Designing a minibinder against a Roseateles PilZ domain

The target, a PilZ domain-containing protein from an unclassified Roseateles, offers a surface of beta strands where greasy side chains lie among charged and polar ones. A binder must cover the former without stranding the latter away from water. All structures and binding outcomes here were predicted by a model, not measured.

Target sequence: MSTEKDDRRSGSRQVLRTKAQLLFQEGLLLEARTLNLSISGMAIVADGPVAPGTTFALRCFLPVAGSKVELVTQARVVHSIFSNAEGGFAIGIVFVKPSVEVLSLISRALGASR

Starting binder, 88 residues: MSKEEKELAKKAKKLLKKIAKKRGIKIAKKGIGSLTIEDGVFVFVDFDKKGNIVSVSIGINGSEEEEKMSPEEKELLKILEKLKKLLQ

Here is the predicted structure of the unmutated complex.
């Protein structure tokens, strides 16, 4: 199995505006909001910076067929930059070794937007 | 809340505190308490203002790392999985 870590997002991104939580080592929790979703990752906004390369547990709820379905997966920061337009740190993340269940959920959320 | 939910929540809270203390991790006092169990097992436990558990989220990367968990961590995961089903 070679589920690759892709530094470039592949496929289309779709608008996703929902709340998210980032859980870091030692119990630090950062609240965030999402900007968009792709099969390989997300763009999010948080009140503080997160160094590129940092891994964390991501939780958010994806809209799927009119419901909210929980997404919990490991992710890694690929870039972080303060954005005046967003009023916070714009953070690009990629999913790390997402499970089959996580990939299925993301695919359904992306498909539901059609 | 059902009696079963309350019993499971009490057990989960005791185990969370024990594991967090052993690992030197802090649990948030309000809103959200979270714990990462080593090697890709993640739990989010949400508390209301009264300290009741109102939701549980569990994520697992890779299946092989479950065997590294302590007996307390395995018990906690089992209890949290049951509680998640009861809470919807």
């Amino acid at each position: 199995m070679s589920t690759e870590k892709d530094d470039r997002r592949s496929g289309s991104r779709q608008v996703l505006r929902t709340k998210a939580q980032l859980l870091f080592q030692e119990g630090l929790l950062l609240e965030a909001r999402t900007l968009n979703l792709s099969i390989s990752g997300m763009a999010i906004v948080a009140d503080g910076p997160v160094a590129p390369g940092t891994t964390f547990a991501l939780r958010c709820f994806l809209p799927v067929a009119g419901s909210k379905v929980e997404l919990v997966t490991q992710a890694r920061v690929v870039h972080s930059i303060f954005s005046n337009a967003e009023g916070g740190f714009a953070i690009g993340i990629v999913f790390v070794k997402p499970s089959v269940e996580v990939l299925s959920l993301i695919s359904r959320a992306l498909g539901a937007s059609r | 809340m059902s009696k079963e939910e309350k019993e499971l929540a009490k057990k989960a809270k005791k185990l969370l505190k024990k594991i967090a203390k052993k690992r030197g991790i802090k649990i948030a006092k309000k809103g959200i308490g979270s714990l990462t169990i080593e090697d890709g097992v993640f739990v989010f436990v949400d508390f209301d203002k009264k300290g009741n558990i109102v939701s549980v989220s569990i994520g697992i990367n890779g299946s092989e790392e479950e065997e590294k968990m302590s007996p307390e961590e395995k018990e906690l995961l089992k209890i949290l999985e049951k509680l998640k089903k009861l809470l919807q």

The starting binder laid its own strands across target L23, L29, A57 and V72, with polar contacts to R59, E70 and Q74. Each mutant was compared with the reference, meaning the best design up to that point. Swaps always name binder residues.

1. F44K + N61R. F44, on the binder's second strand, rested against target L23, A57, R59 and V72, while N61, in a loop, hydrogen-bonded to target Q74. Predicted binding was greatly reduced, and the model could not place the binder with confidence. Lysine probably suited neither the greasy patch nor the positive R59, though N61R may have contributed.

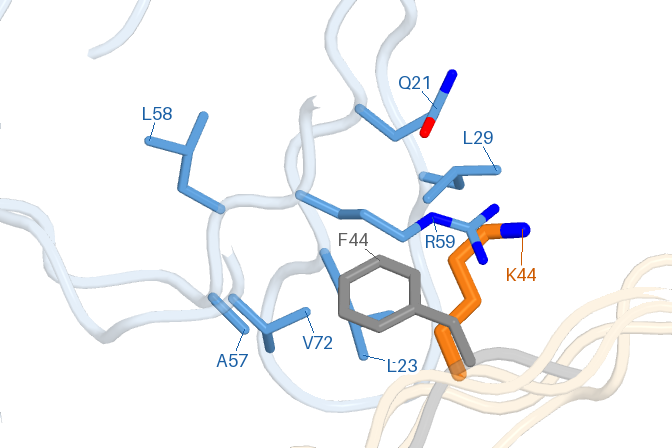
F44K, laid onto the earlier pose near target L23, A57, R59 and V72, with the old side chain gray, the new one orange and target residues blue. Throughout, dashed lines are the polar contacts of just the one model drawn; the text follows the consensus of the predictions, so the two can differ.

2. I32P + T36I. On the first strand, I32 leaned on target L29 and T36 grazed L23. Predicted binding was essentially unchanged, so neither swap was kept. P32 still met L29 and I36 reached Q25, while binder F44 and N61 added contacts with target L58 and K97. Both swaps may have been neutral, or a gain may have offset proline's usual cost in a strand.

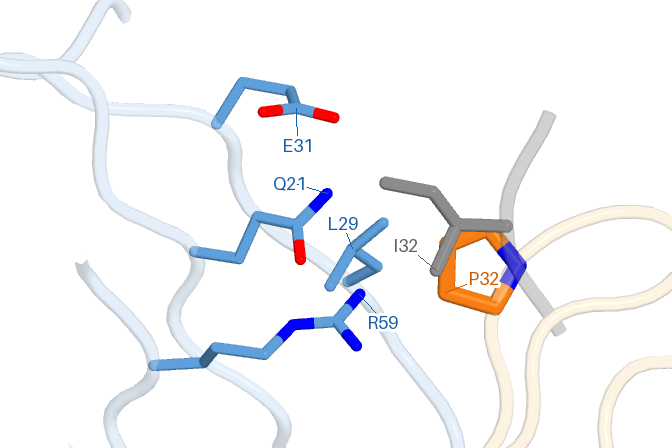
I32P beside target Q21, L29, E31 and R59.

3. D46M + S55E + K84V. Strand residue D46 and helix residue K84 formed salt bridges with target R59 and E70 respectively, and S55 brushed R59. The mutant was far less likely to bind, by the model, and had no reliable docking. Removing the charged partners of R59 and E70 was a plausible cause, for which E55 apparently did not compensate.

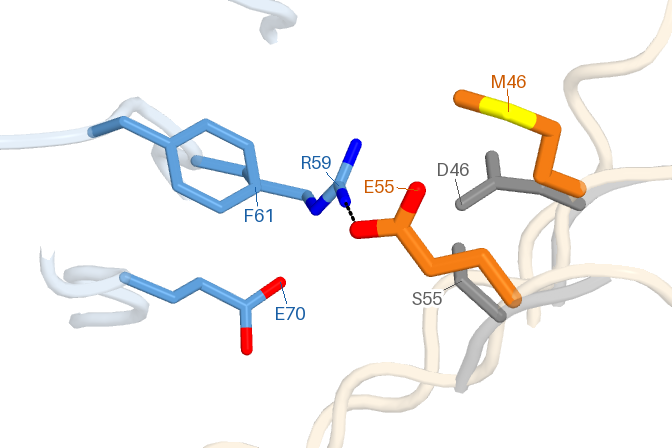
S55E and D46M near target R59, F61 and E70.

4. S34A. The first-strand serine sat against target L23. Predicted binding was improved, and this mutant became the reference. A34 kept the same contact, so the gain probably came from dropping a hydroxyl, which is costly to bury beside leucine, while staying small.

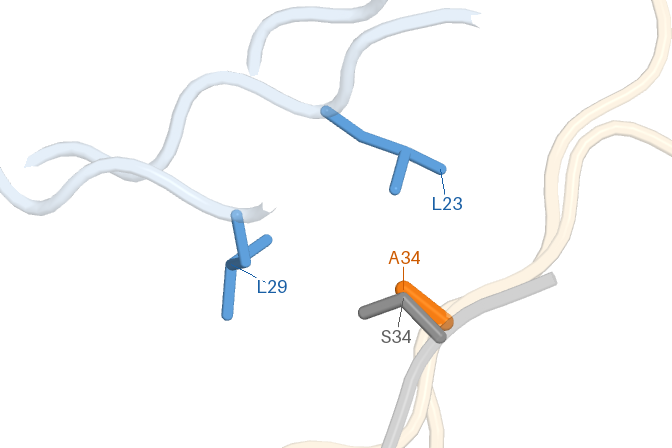
S34A with target L23 and L29.

5. F42I + D46E + K84R. F42, on the second strand, covered target A57 and Q74, while D46 and K84 paired with R59 and E70. These swaps were predicted to weaken binding sharply. I42 touched A57, V72, T73 and Q74, but neither E46 nor R84 held a lasting contact. Salt bridges depend on reach as well as charge, which may explain the loss, although removing the aromatic ring could also have mattered.

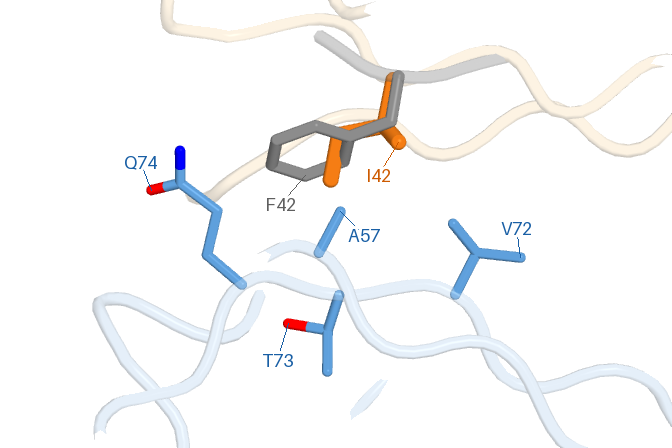
F42I among target A57, V72, T73 and Q74.

6. A34L + T36L + S57D. A34 contacted target L23, T36 skimmed it, and third-strand S57 hydrogen-bonded to R59 and E70. Predicted binding fell steeply, leaving no trustworthy complex. Aspartate may have repelled E70, and leucine may have been too bulky at position 34.

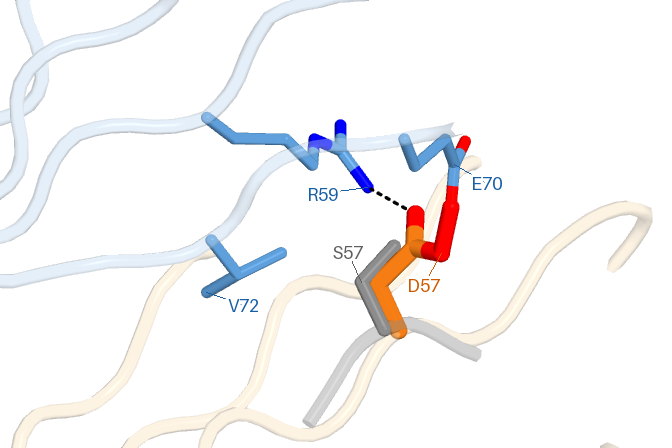
S57D near target R59, E70 and V72.

7. I32Y + D39N + F44I. I32 lay against target Q21 and L29, loop residue D39 hydrogen-bonded to Q74, and F44 spanned L23, A57, R59 and V72. Predicted binding was reduced, and the binder shifted. Y32 met L23 and L29 and hydrogen-bonded to the backbone of G27, L28 and L29, but I44 kept only L23 and R59, and N39 disengaged. Binder A34 also left L23, and N61 lost its bond to the V96 backbone. The new bonds apparently did not repay the disruption.

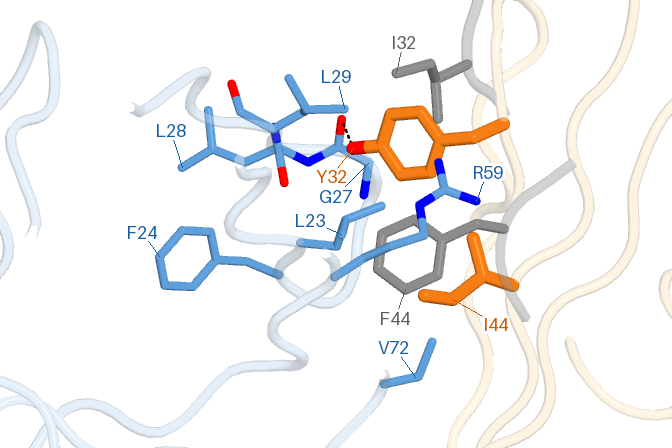
F44I and I32Y with target L23, G27, L28, L29 and R59.

8. A34S + D46S + G59I. A34 sat on target L23, D46 paired with R59, and binder G59, on the third strand, lay just within reach of V72. The model rated binding much less likely and settled on no clear arrangement. Restoring serine undid a known predicted gain, while removing the acid and adding bulk in place of glycine probably compounded the cost.

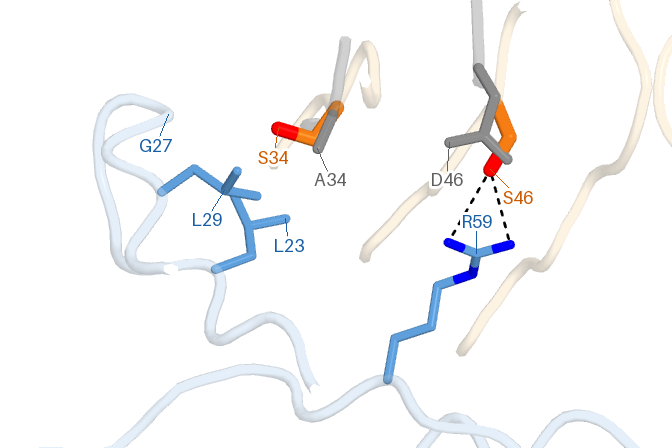
A34S and D46S near target L23, L29 and R59.

9. F44L + I60F. F44 covered the patch around target L23 and V72, whereas third-strand I60 only brushed S99. A large reduction in predicted binding followed, with the binder's placement uncertain. Leucine is hydrophobic but may not have replaced the broad, flat ring. Alternatively, F60 may have disturbed the binder's own fold.

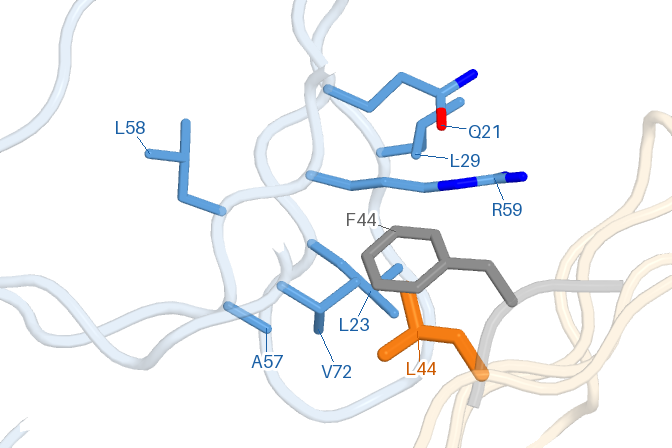
F44L among target L23, A57, R59 and V72.

10. I32A + L35Y + I58S. I32 touched target Q21 and L29, while strand residues L35 and I58 had only glancing contacts, L35 with L23 and I58 with E70 and V72. Predicted binding was much reduced, and no dependable complex emerged. Alanine may have left L29 exposed. Strand side chains alternate faces, so L35 and I58 probably pointed inward, where changes could have unsettled the core.

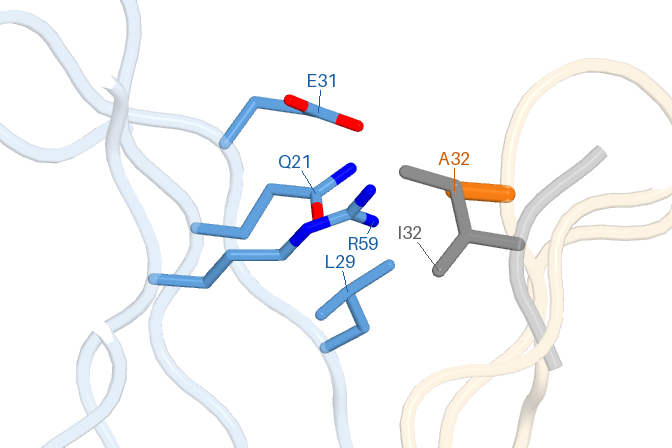
I32A near target Q21 and L29.

11. I32R + F44Q + I60T. I32 rested on target Q21 and L29, F44 on L23, A57, R59 and V72, and I60 grazed S99. This combination was predicted to weaken binding severely, and its docking was unresolved. Every swap made a hydrophobic side chain more polar, probably stripping cover from the target's greasy patch.

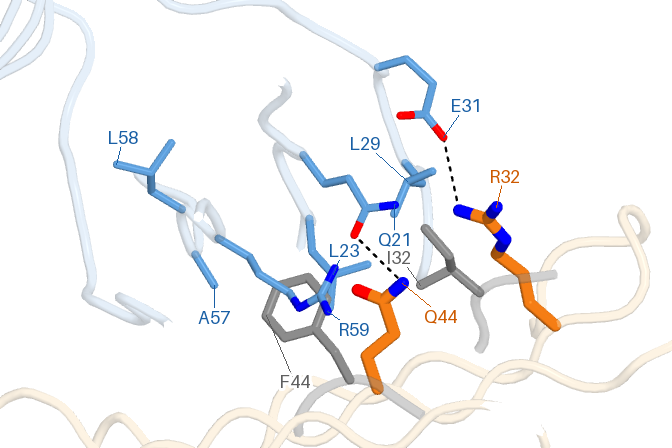
F44Q and I32R with target L23, L29, A57 and R59.

12. I25V + A28R. Both lay in a binder loop, I25 against target E26 and A28 without a persistent partner. The mutant was more likely to bind, by the model, and both swaps were carried forward. V25 stayed against E26, and R28 just reached L29. These small contact changes did not explain the gain or show which swap produced it.

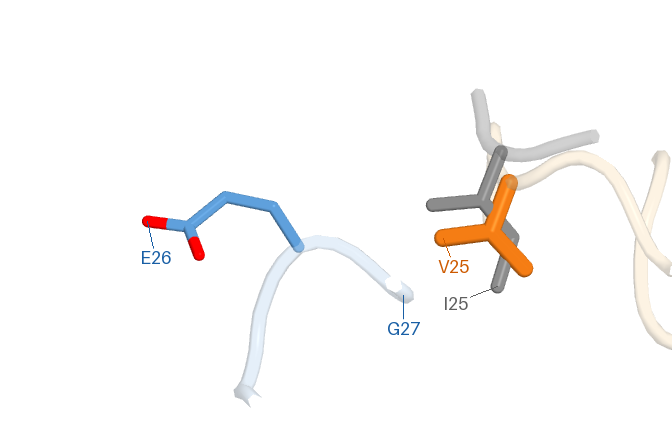
I25V beside target E26 and G27.

13. N61T + E65D. N61 lay against target Q74 and hydrogen-bonded to T73 and the backbone of Q74 and V96, while E65, in the second helix, made no regular contact. Predicted binding was reduced. T61 merely rested on T73, and D65 stayed clear of the target. Threonine probably lacked the reach and bonding pattern of asparagine's amide.

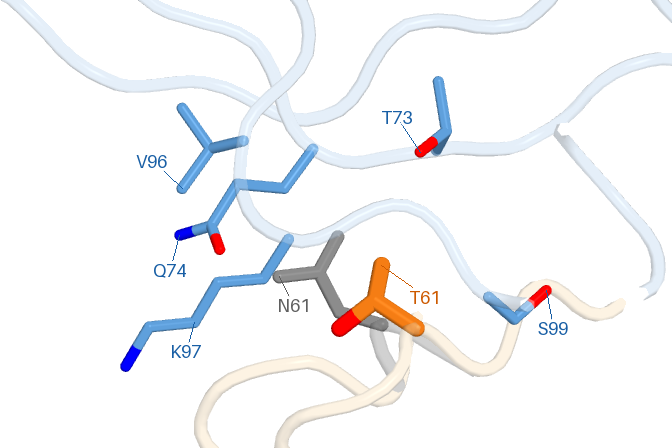
N61T near target T73, Q74 and V96.

14. T36I + S55I + G62S. T36 grazed target L23, third-strand S55 had no stable partner, and loop residue G62 skimmed K97 and S99. Together the swaps were predicted to strengthen binding, and the mutant became the reference. I36 nestled against L23, F24 and Q25, I55 met F61, and S62 held no contact. Binder D39 also gained a hydrogen bond to Q25. Wider hydrophobic coverage was the likely benefit, but T36I had brought no net gain alongside I32P, so it could not be credited alone.

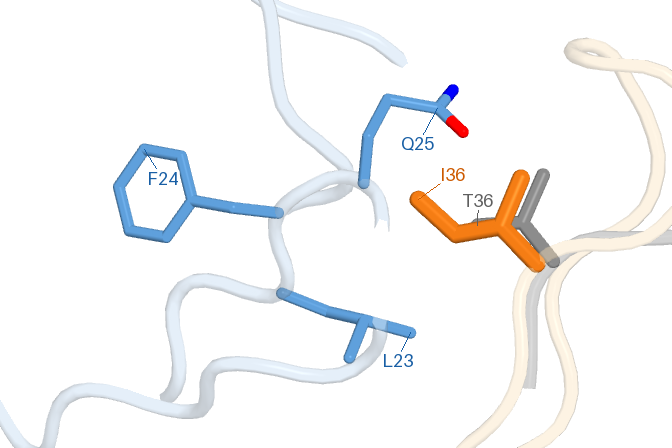
T36I against target L23, F24 and Q25.

15. E5I + N61T + L80A. Helix residues E5 and L80 stood clear of the target, while N61 lay on Q74 and bonded to the backbone of Q74 and V96. Predicted binding dropped heavily. I5 and A80 remained clear, T61 only brushed Q74, V96 and K97, and binder D39 lost Q25, although F44 picked up Q21 and A57. The missing backbone bonds probably hurt again, and L80A may have loosened the binder's core.

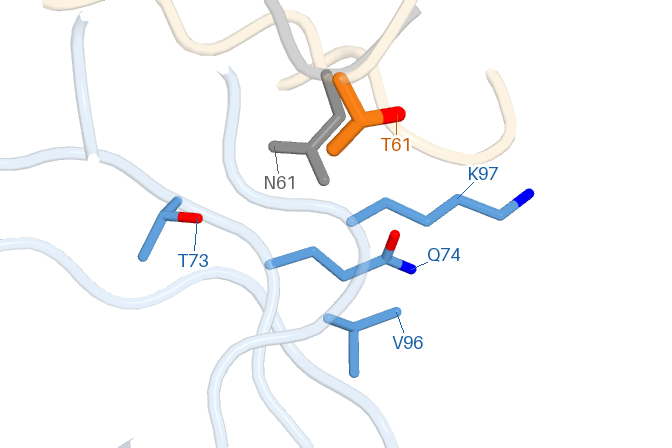
N61T with target T73, Q74, V96 and K97.

16. I32L + D39S + I55V. I32 contacted target Q21 and L29, D39 hydrogen-bonded to Q25, and I55 leaned on F61. By the model, binding became far less likely. L32 kept its partners, but S39 lost Q25 and V55 only skimmed R59 and F61. Binder I36 also lost F24, while F44 gained A57. The shorter side chains at 39 and 55 probably let the edges of the interface lift away.

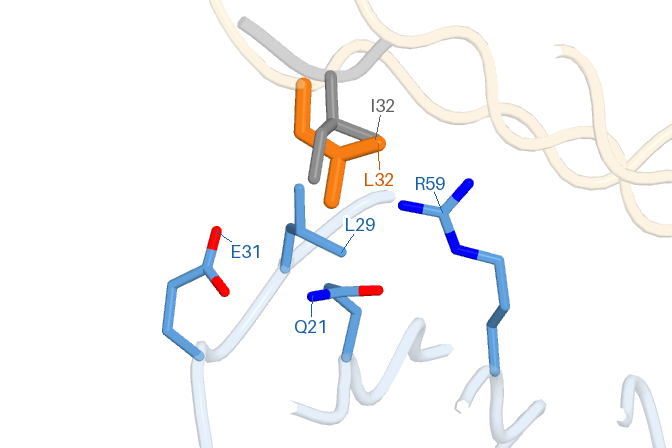
I32L beside target Q21 and L29.

The best design was mutant 14, carrying I25V + A28R + S34A + T36I + S55I + G62S. Its predicted binding was greatly improved over the start, and the model was confident of its interface.

Final binder: MSKEEKELAKKAKKLLKKIAKKRGVKIRKKGIGALIIEDGVFVFVDFDKKGNIVIVSIGINSSEEEEKMSPEEKELLKILEKLKKLLQ

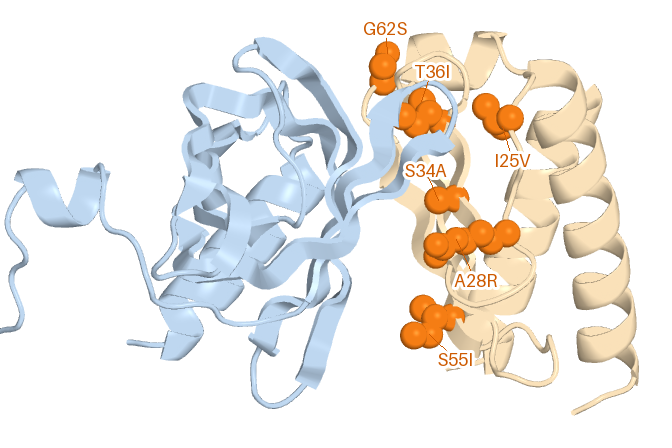
The final complex, with the target pale blue, the binder pale orange and side chains that differ from the start as orange spheres.

For this target, the predictions favored hydrophobic cover with precisely placed polar partners. The cover came from binder F44 over target L23, R59 and V72, F42 over A57 and V72 to Q74, and a small, nonpolar A34 against L23. Isoleucines at 32, 36 and 55 extended it to target L29, F24 and F61. The favored polar partners were D46 for target R59, K84 for E70, S57 for both, D39 for Q25, and N61 for the backbone of Q74 and V96. The predictions argued against replacing the ring at 44, putting a hydroxyl or bulk at 34, placing an acid beside target E70, or altering the reach of the polar partners, even with charge preserved. Only S34A was tested alone, so the other preferences remain inferences from combined swaps.